Client: The target is a DUF2283 domain-containing protein from Pseudomonadaceae.

Target sequence: MEIAIEHHGLRLTLEVYSEDGVDLFTFAGAESIDAPYDVREVGKLLERDAFEIERLGHEELDRVRSINRFDFEESRAA

Starting nanobody, numbered sequentially: QVQLQESGGGLVQAGGSLRLSCAASGSISKIFAMDWDRQAPGKQRELVATITNNGYTTYADSVKGRFTISRDNAKNTVYLQMNSLKPEDTAVYYCNAFVPEGGLRLADYWGQGTQVTVSS

Modelled complex:
């Protein structure tokens, strides 16, 4: 599955893989929210901010999973 | 490991056209983006055009309206169509690929270059 986070004016797409109960992220793409960007700077950003990007990734993944679980329970109750 | 091979360079008269190709091979899982750069004698290397895996493109001001970058995902190949060529476009053209290598890592790979010479 893929999720997206926003960081430094970019929308970063992350592929999610689960291995032995641990969720892992792989960079899959980027697009600018409001301006042209230099693709060569994306690699530097990923390396510099790896811990923050992983933290944001886990937060967004938890949010998505919470929403999906809620929607399933609401549908069944209706 | 990714290997890049440029082709399509040559000698052409001003006003003419050429199409460069850059084929990627090797351990290709996903290429995030590919660039064309050029370097003329005595000048710094400059970015000419970029294309990403979702189709986002950019062009240097000096080539806008004359050059078009495109890609064929099935062949892992990027093209640079160069129209209305000028002597100022004379340079070695290099292709470059940005490849995710797991986690939050983005590696870059370069070709050896192809010569484009535009005569007046």
């Amino acid at each position: 599955m893929e999720i997206a986070i926003e960081h430094h004016g970019l929308r970063l797409t992350l592929e999610v893989y689960s291995e032995d109960g641990v969720d892992l992220f792989t960079f899959a793409g980027a697009e600018s929210i409001d301006a042209p960007y230099d693709v060569r700077e994306v690699g530097k950003l990923l390396e510099r901010d790896a811990f923050e990007i992983e933290r944001l990734g886990h937060e967004e993944l938890d949010r998505v999973r919470s929403i999906n679980r809620f929607d399933f329970e609401e549908s069944r109750a209706a | 490991q990714v290997q890049l091979q440029e082709s399509g360079g040559g000698l052409v008269q001003a006003g003419g056209s050429l199409r460069l190709s850059c084929a990627a091979s090797g351990s290709i899982s996903k290429i995030f983006a590919m660039d064309w750069d050029r370097q003329a004698p005595g000048k710094q290397r400059e970015l000419v055009a970029t294309i990403t895996n979702n189709g986002y493109t950019t062009y240097a001001d000096s080539v806008k309206g004359r050059f078009t970058i495109s890609r064929d995902n099935a062949k892992n190949t990027v093209y640079l169509q160069m129209n209305s060529l000028k002597p100022e476009d004379t340079a070695v053209y290099y292709c470059n690929a940005f490849v995710p290598e797991g986690g939050l890592r983005l590696a870059d790979y370069w070709g050896q270059g192809t010569q484009v010479t535009v005569s007046s």

Consultant: All structures and binding effects discussed here are computed predictions, not laboratory measurements.

Client: What does F98L/L104E do to the binder?

Consultant: It is predicted to be damaging. In CDR3, L104 lies against the target's helical residues L46, A50, I53 and E54. Glutamate loses A50 and brings a negative charge close to E54, probably a poor match for this largely nonpolar patch. Meanwhile, shrinking F98 keeps target V39 but gives up R40. The starting design remains the baseline.

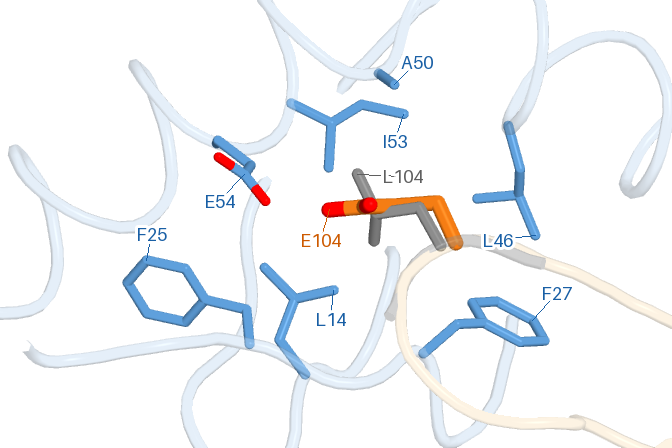
L104E near target L46, A50, I53 and E54, with the old side chain gray, the new one orange and the target blue. Dashes in these pictures mark polar contacts in a single prediction; a bond that most other predictions lack is treated as absent in the text.

Client: What about K30R/L106H?

Consultant: The prediction is deleterious. Neither residue at binder position 30, in CDR1, holds a steady contact. L106 in CDR3, however, rests on target F27, V42 and G43, and histidine retains only G43. A polar ring seems a poor replacement for leucine there.

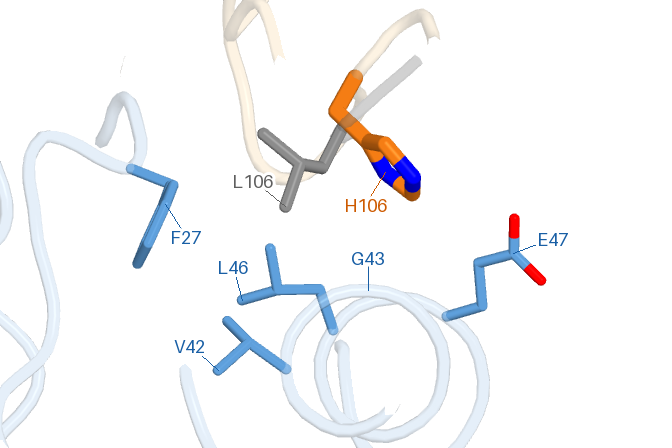
L106H beside target F27, V42 and G43.

Client: And K30N/G103A?

Consultant: This variant is predicted to be neutral, so the baseline stays. N30 only grazes target A28. In CDR3, alanine preserves the hydrogen bond between the backbones of position 103 and target F27, suggesting there is room for a methyl group.

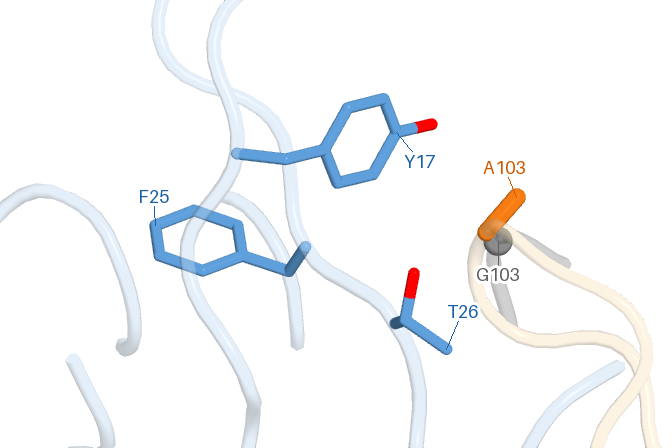
G103A near target Y17, F25 and T26.

Client: How does D35W/F98L fare?

Consultant: It is predicted to be advantageous and becomes the baseline. D35 in CDR1 scarcely reaches target V39 and R40, whereas tryptophan lies against R40. An indole offers arginine a broad, electron-rich face, which may compensate for L98 making only glancing contact where F98 meets both V39 and R40. Binder T52 and Y56 also gain contact with V39. Neither substitution appears alone, so the credit belongs to the pair.

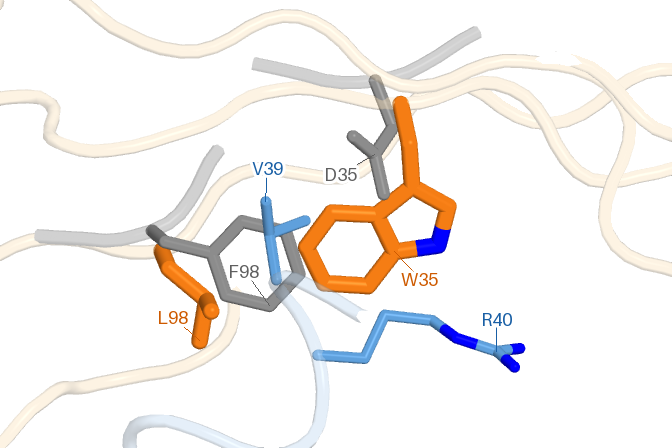
D35W and F98L beside target V39 and R40.

Client: What happens with F32Y/W35D?

Consultant: That combination is predicted to be damaging. In CDR1, Y32 gains a hydrogen bond to target Y37 and trades V42 for V39. Binder D35 and D37 both form salt bridges with target R40, but the tryptophan is gone, framework L47 leaves R40, and Y56 loses its hydrogen bond to the target's Y37 backbone. The new polar contacts apparently fail to repay those losses.

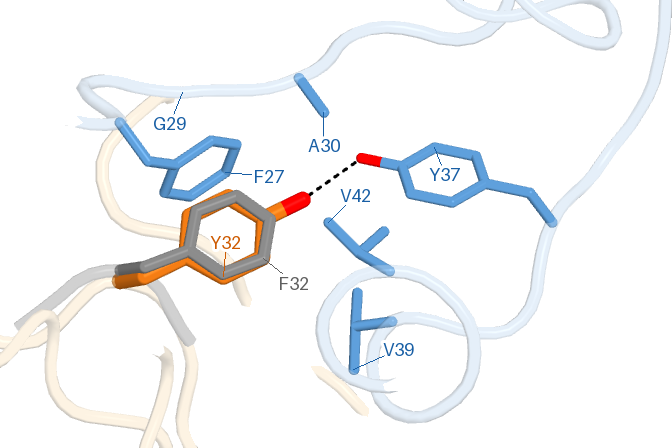
F32Y among target F27, A30, Y37, V39 and V42.

Client: What is expected of Y56R/G102P?

Consultant: It is predicted to be tolerated, without displacing the baseline. In CDR2, arginine gives up Y56's hold on target Y37 and V39. In CDR3, proline reaches target Y17, while G103 loses its backbone bond to F27. New contacts, including a hydrogen bond from binder N53 to the target's A28 backbone, may balance this.

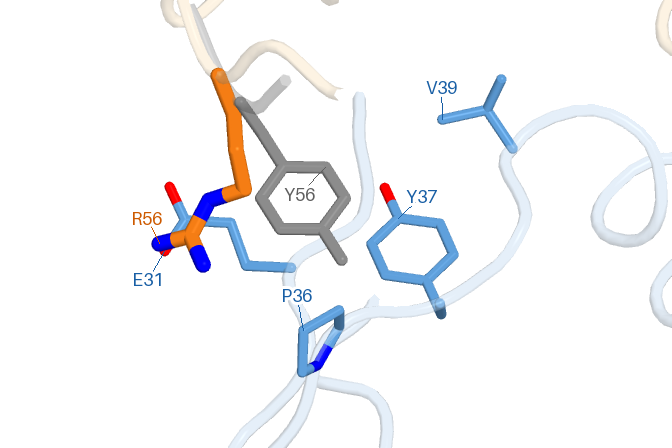
Y56R near target P36, Y37 and V39.

Client: And W35Y/N54H?

Consultant: A neutral result is predicted, and W35 stays. Tyrosine also lies against target R40, suggesting that another aromatic ring can serve there. In CDR2, N54 only brushes target A30 and E31, so little seems lost when histidine makes no steady contact.

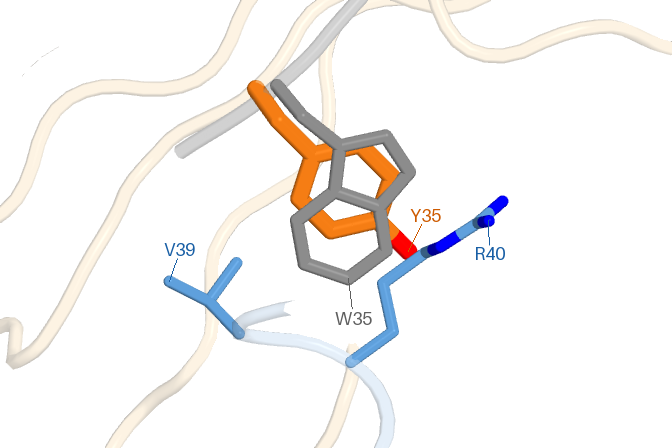
W35Y beside target V39 and R40.

Client: How about Y56M/G103I?

Consultant: This pair is predicted to be deleterious. Methionine still touches target Y37, but loses the hydrogen bond and the V39 contact. I103 meets target L24 and no longer bonds to F27's backbone. The tolerated Y56R/G102P also loses both bonds, so their loss alone does not explain the outcome.

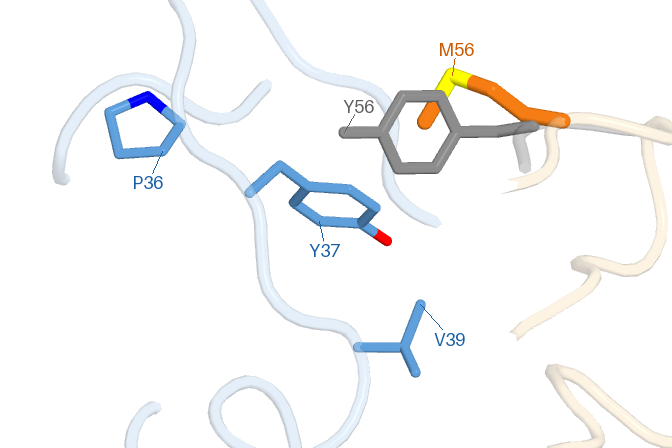
Y56M near target P36, Y37 and V39.

Client: What does F32L/T58I do?

Consultant: It is predicted to be strongly damaging. F32 spans target F27, G29 and A30 on a strand and V42 on a helix, while leucine keeps only F27. Binder Y56 also lets go of target Y37. Position 58 in CDR2 hardly reaches Y37 with either side chain, making the missing ring the likelier cause.

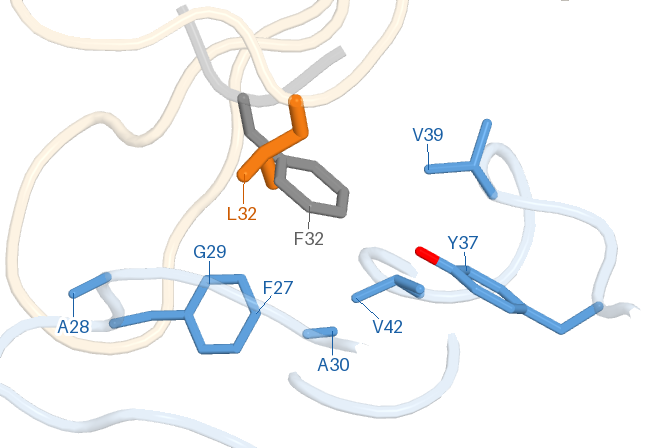
F32L among target F27, G29, A30 and V42.

Client: What about T50W/L106W?

Consultant: The prediction is severely deleterious. In the baseline, T50 in CDR2 touches target V39, and L106 fits against F27, V42, G43 and L46. The variant cannot be placed reliably on the target, so its contacts are unknown. Crowding by either tryptophan is plausible.

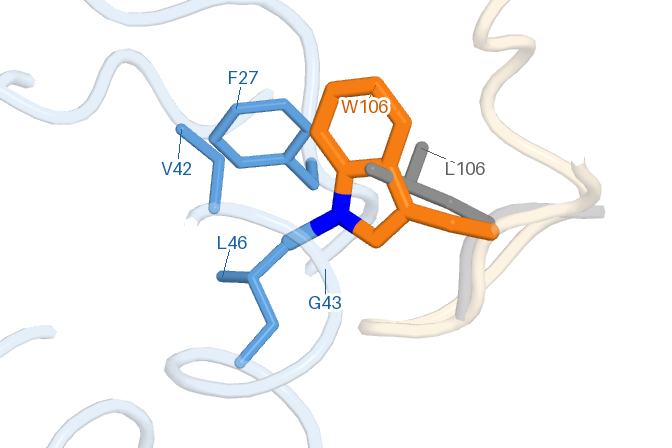
L106W with target F27, V42, G43 and L46.

Client: And L104T/L106G?

Consultant: It is predicted to be very damaging, and no dependable binding arrangement emerges. The baseline's leucines cover target helical residues between V42 and E54, as well as F27. Threonine is shorter and more polar, and glycine has no side chain, so CDR3 probably loses much of its hydrophobic grip.

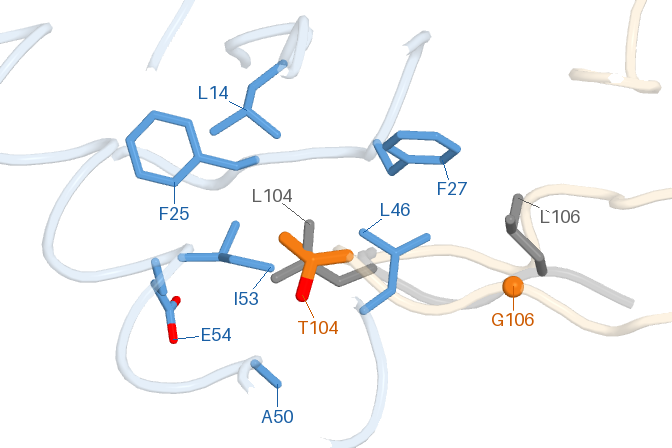
L104T and L106G with target F27, L46, A50 and I53.

Client: How does F32T/N54K compare?

Consultant: A strongly deleterious effect is predicted. Binder K54 turns a marginal contact with target E31 into a salt bridge. Yet T32 retains only target F27, and Y56 loses both its backbone bond to Y37 and its V39 contact. The added charge pair apparently cannot replace the aromatic packing.

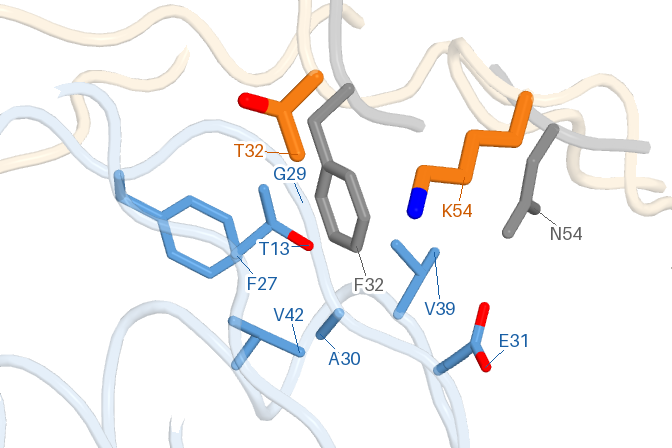
F32T and N54K near target F27, A30, E31 and V42.

Client: What happens with F32I/W35S?

Consultant: This variant is predicted to be highly damaging. Isoleucine keeps target F27 but loses G29, A30 and V42, while serine gives up W35's contact with R40. Either loss could matter, though the resemblance to leucine suggests that position 32 needs more than hydrophobicity.

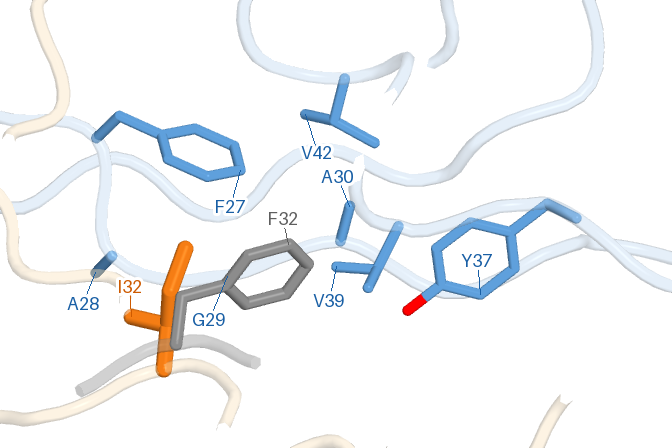
F32I among target F27, G29, A30 and V42.

Client: And F32M/L104Y?

Consultant: It is predicted to be deleterious by a wide margin. Flexible methionine reaches target F27 and V42 but misses G29 and A30, small residues that a flat ring may cover better. Y104 keeps target A50 and exchanges I53 and E54 for F27. Binder Y56 also loses its hydrogen bond, so the cost cannot be assigned to one site.

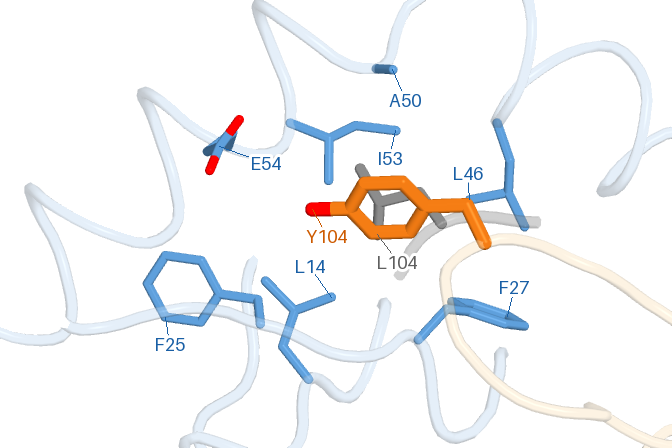
L104Y near target F27, A50, I53 and E54.

Client: What does K30W/F32Y do?

Consultant: The pair is predicted to be beneficial and joins the baseline. Where K30 has no steady partner, tryptophan rests on target F27 and A28. Y32 loses G29 but keeps its ring against F27, A30 and V42, adding hydrogen bonds to target Y37 and the A30 backbone. Wider strand coverage and the new bonds may both help. F32Y also appears in a damaging variant with W35D, so its individual benefit is unproven.

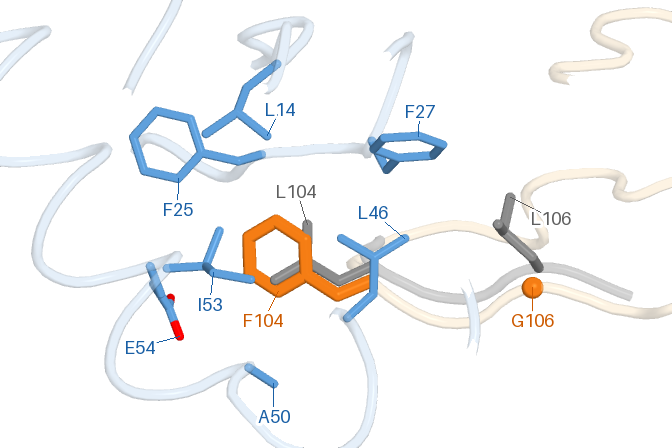
L104F and L106G with target F27, L46, A50 and I53.

Client: How does L104F/L106G compare with the preceding D35W/F98L baseline, in its place just before K30W/F32Y?

Consultant: It is predicted to be severely damaging and is not carried forward. No trustworthy placement emerges, so new contacts cannot be described. A larger hydrophobe in place of L104, which meets target A50, I53 and E54, apparently cannot make up for removing the side chain that covers F27, V42, G43 and L46. The baseline therefore gains only K30W/F32Y.

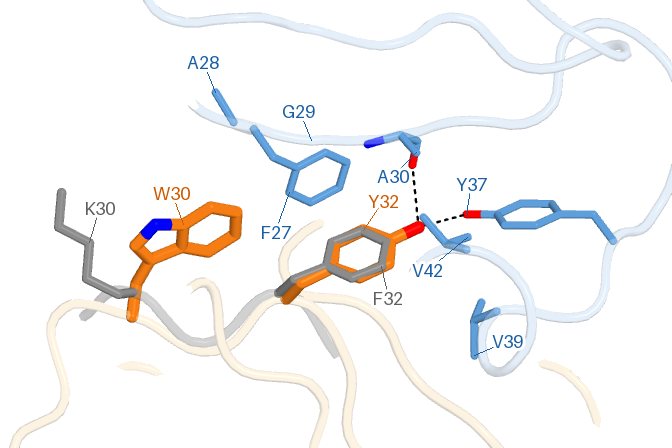
K30W and F32Y near target F27, A28, A30, Y37 and V42.

Client: What about L104Y/L106V on the baseline carrying K30W/F32Y?

Consultant: It is predicted to be damaging. L104 now touches target A50 and I53, and tyrosine adds F25, L46 and a hydrogen bond to E54. The shorter V106 keeps target F27 and G43 but loses V42 and L46. Reach at position 106 may matter more than extra contacts at 104.

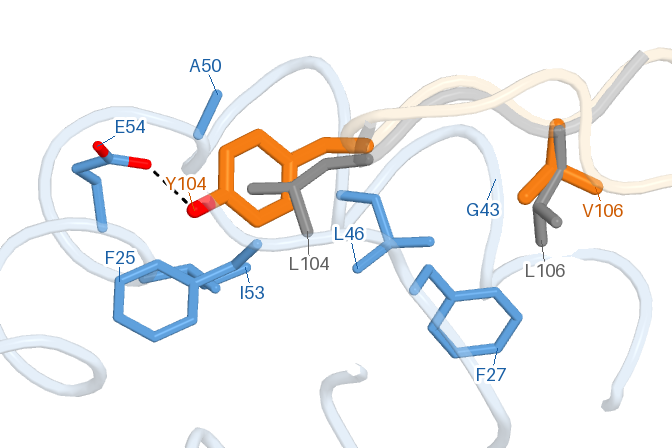
L104Y and L106V near target F25, F27, L46, A50 and E54.

Client: Which design is best overall?

Consultant: The one carrying K30W/F32Y/D35W/F98L. Together these substitutions are predicted to be strongly advantageous over the start, and the interface is modelled with confidence.

Final sequence: QVQLQESGGGLVQAGGSLRLSCAASGSISWIYAMWWDRQAPGKQRELVATITNNGYTTYADSVKGRFTISRDNAKNTVYLQMNSLKPEDTAVYYCNALVPEGGLRLADYWGQGTQVTVSS

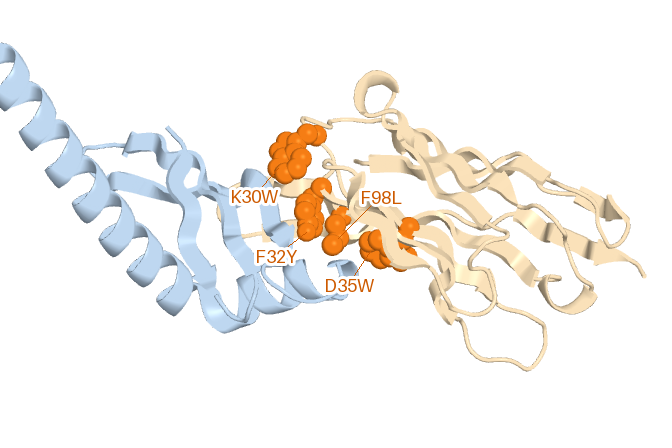
The final complex, with the target pale blue, the binder pale orange and side chains that differ from the start as orange spheres.

Client: What does this target want from a binder?

Consultant: The predictions favor an aromatic ring at binder position 32, bridging target F27, A30 and V42, and leucines at 104 and 106 against the nonpolar helical surface. They also favor tryptophan at 30 over target F27 and A28, paired with Y32, and tryptophan or tyrosine at 35 against R40, alongside L98. Binder A33, T50, T52 and Y56 surround target V39, though Y56 can be replaced in some settings. Glycine or alanine at 103 can keep the backbone bond to F27.

They disfavor nonaromatic residues at 32, a negative charge at 104, and smaller, much bulkier or polar residues at 106. Because the substitutions come in pairs, these preferences are inferences, but new salt bridges repeatedly fail to make up for lost aromatic packing.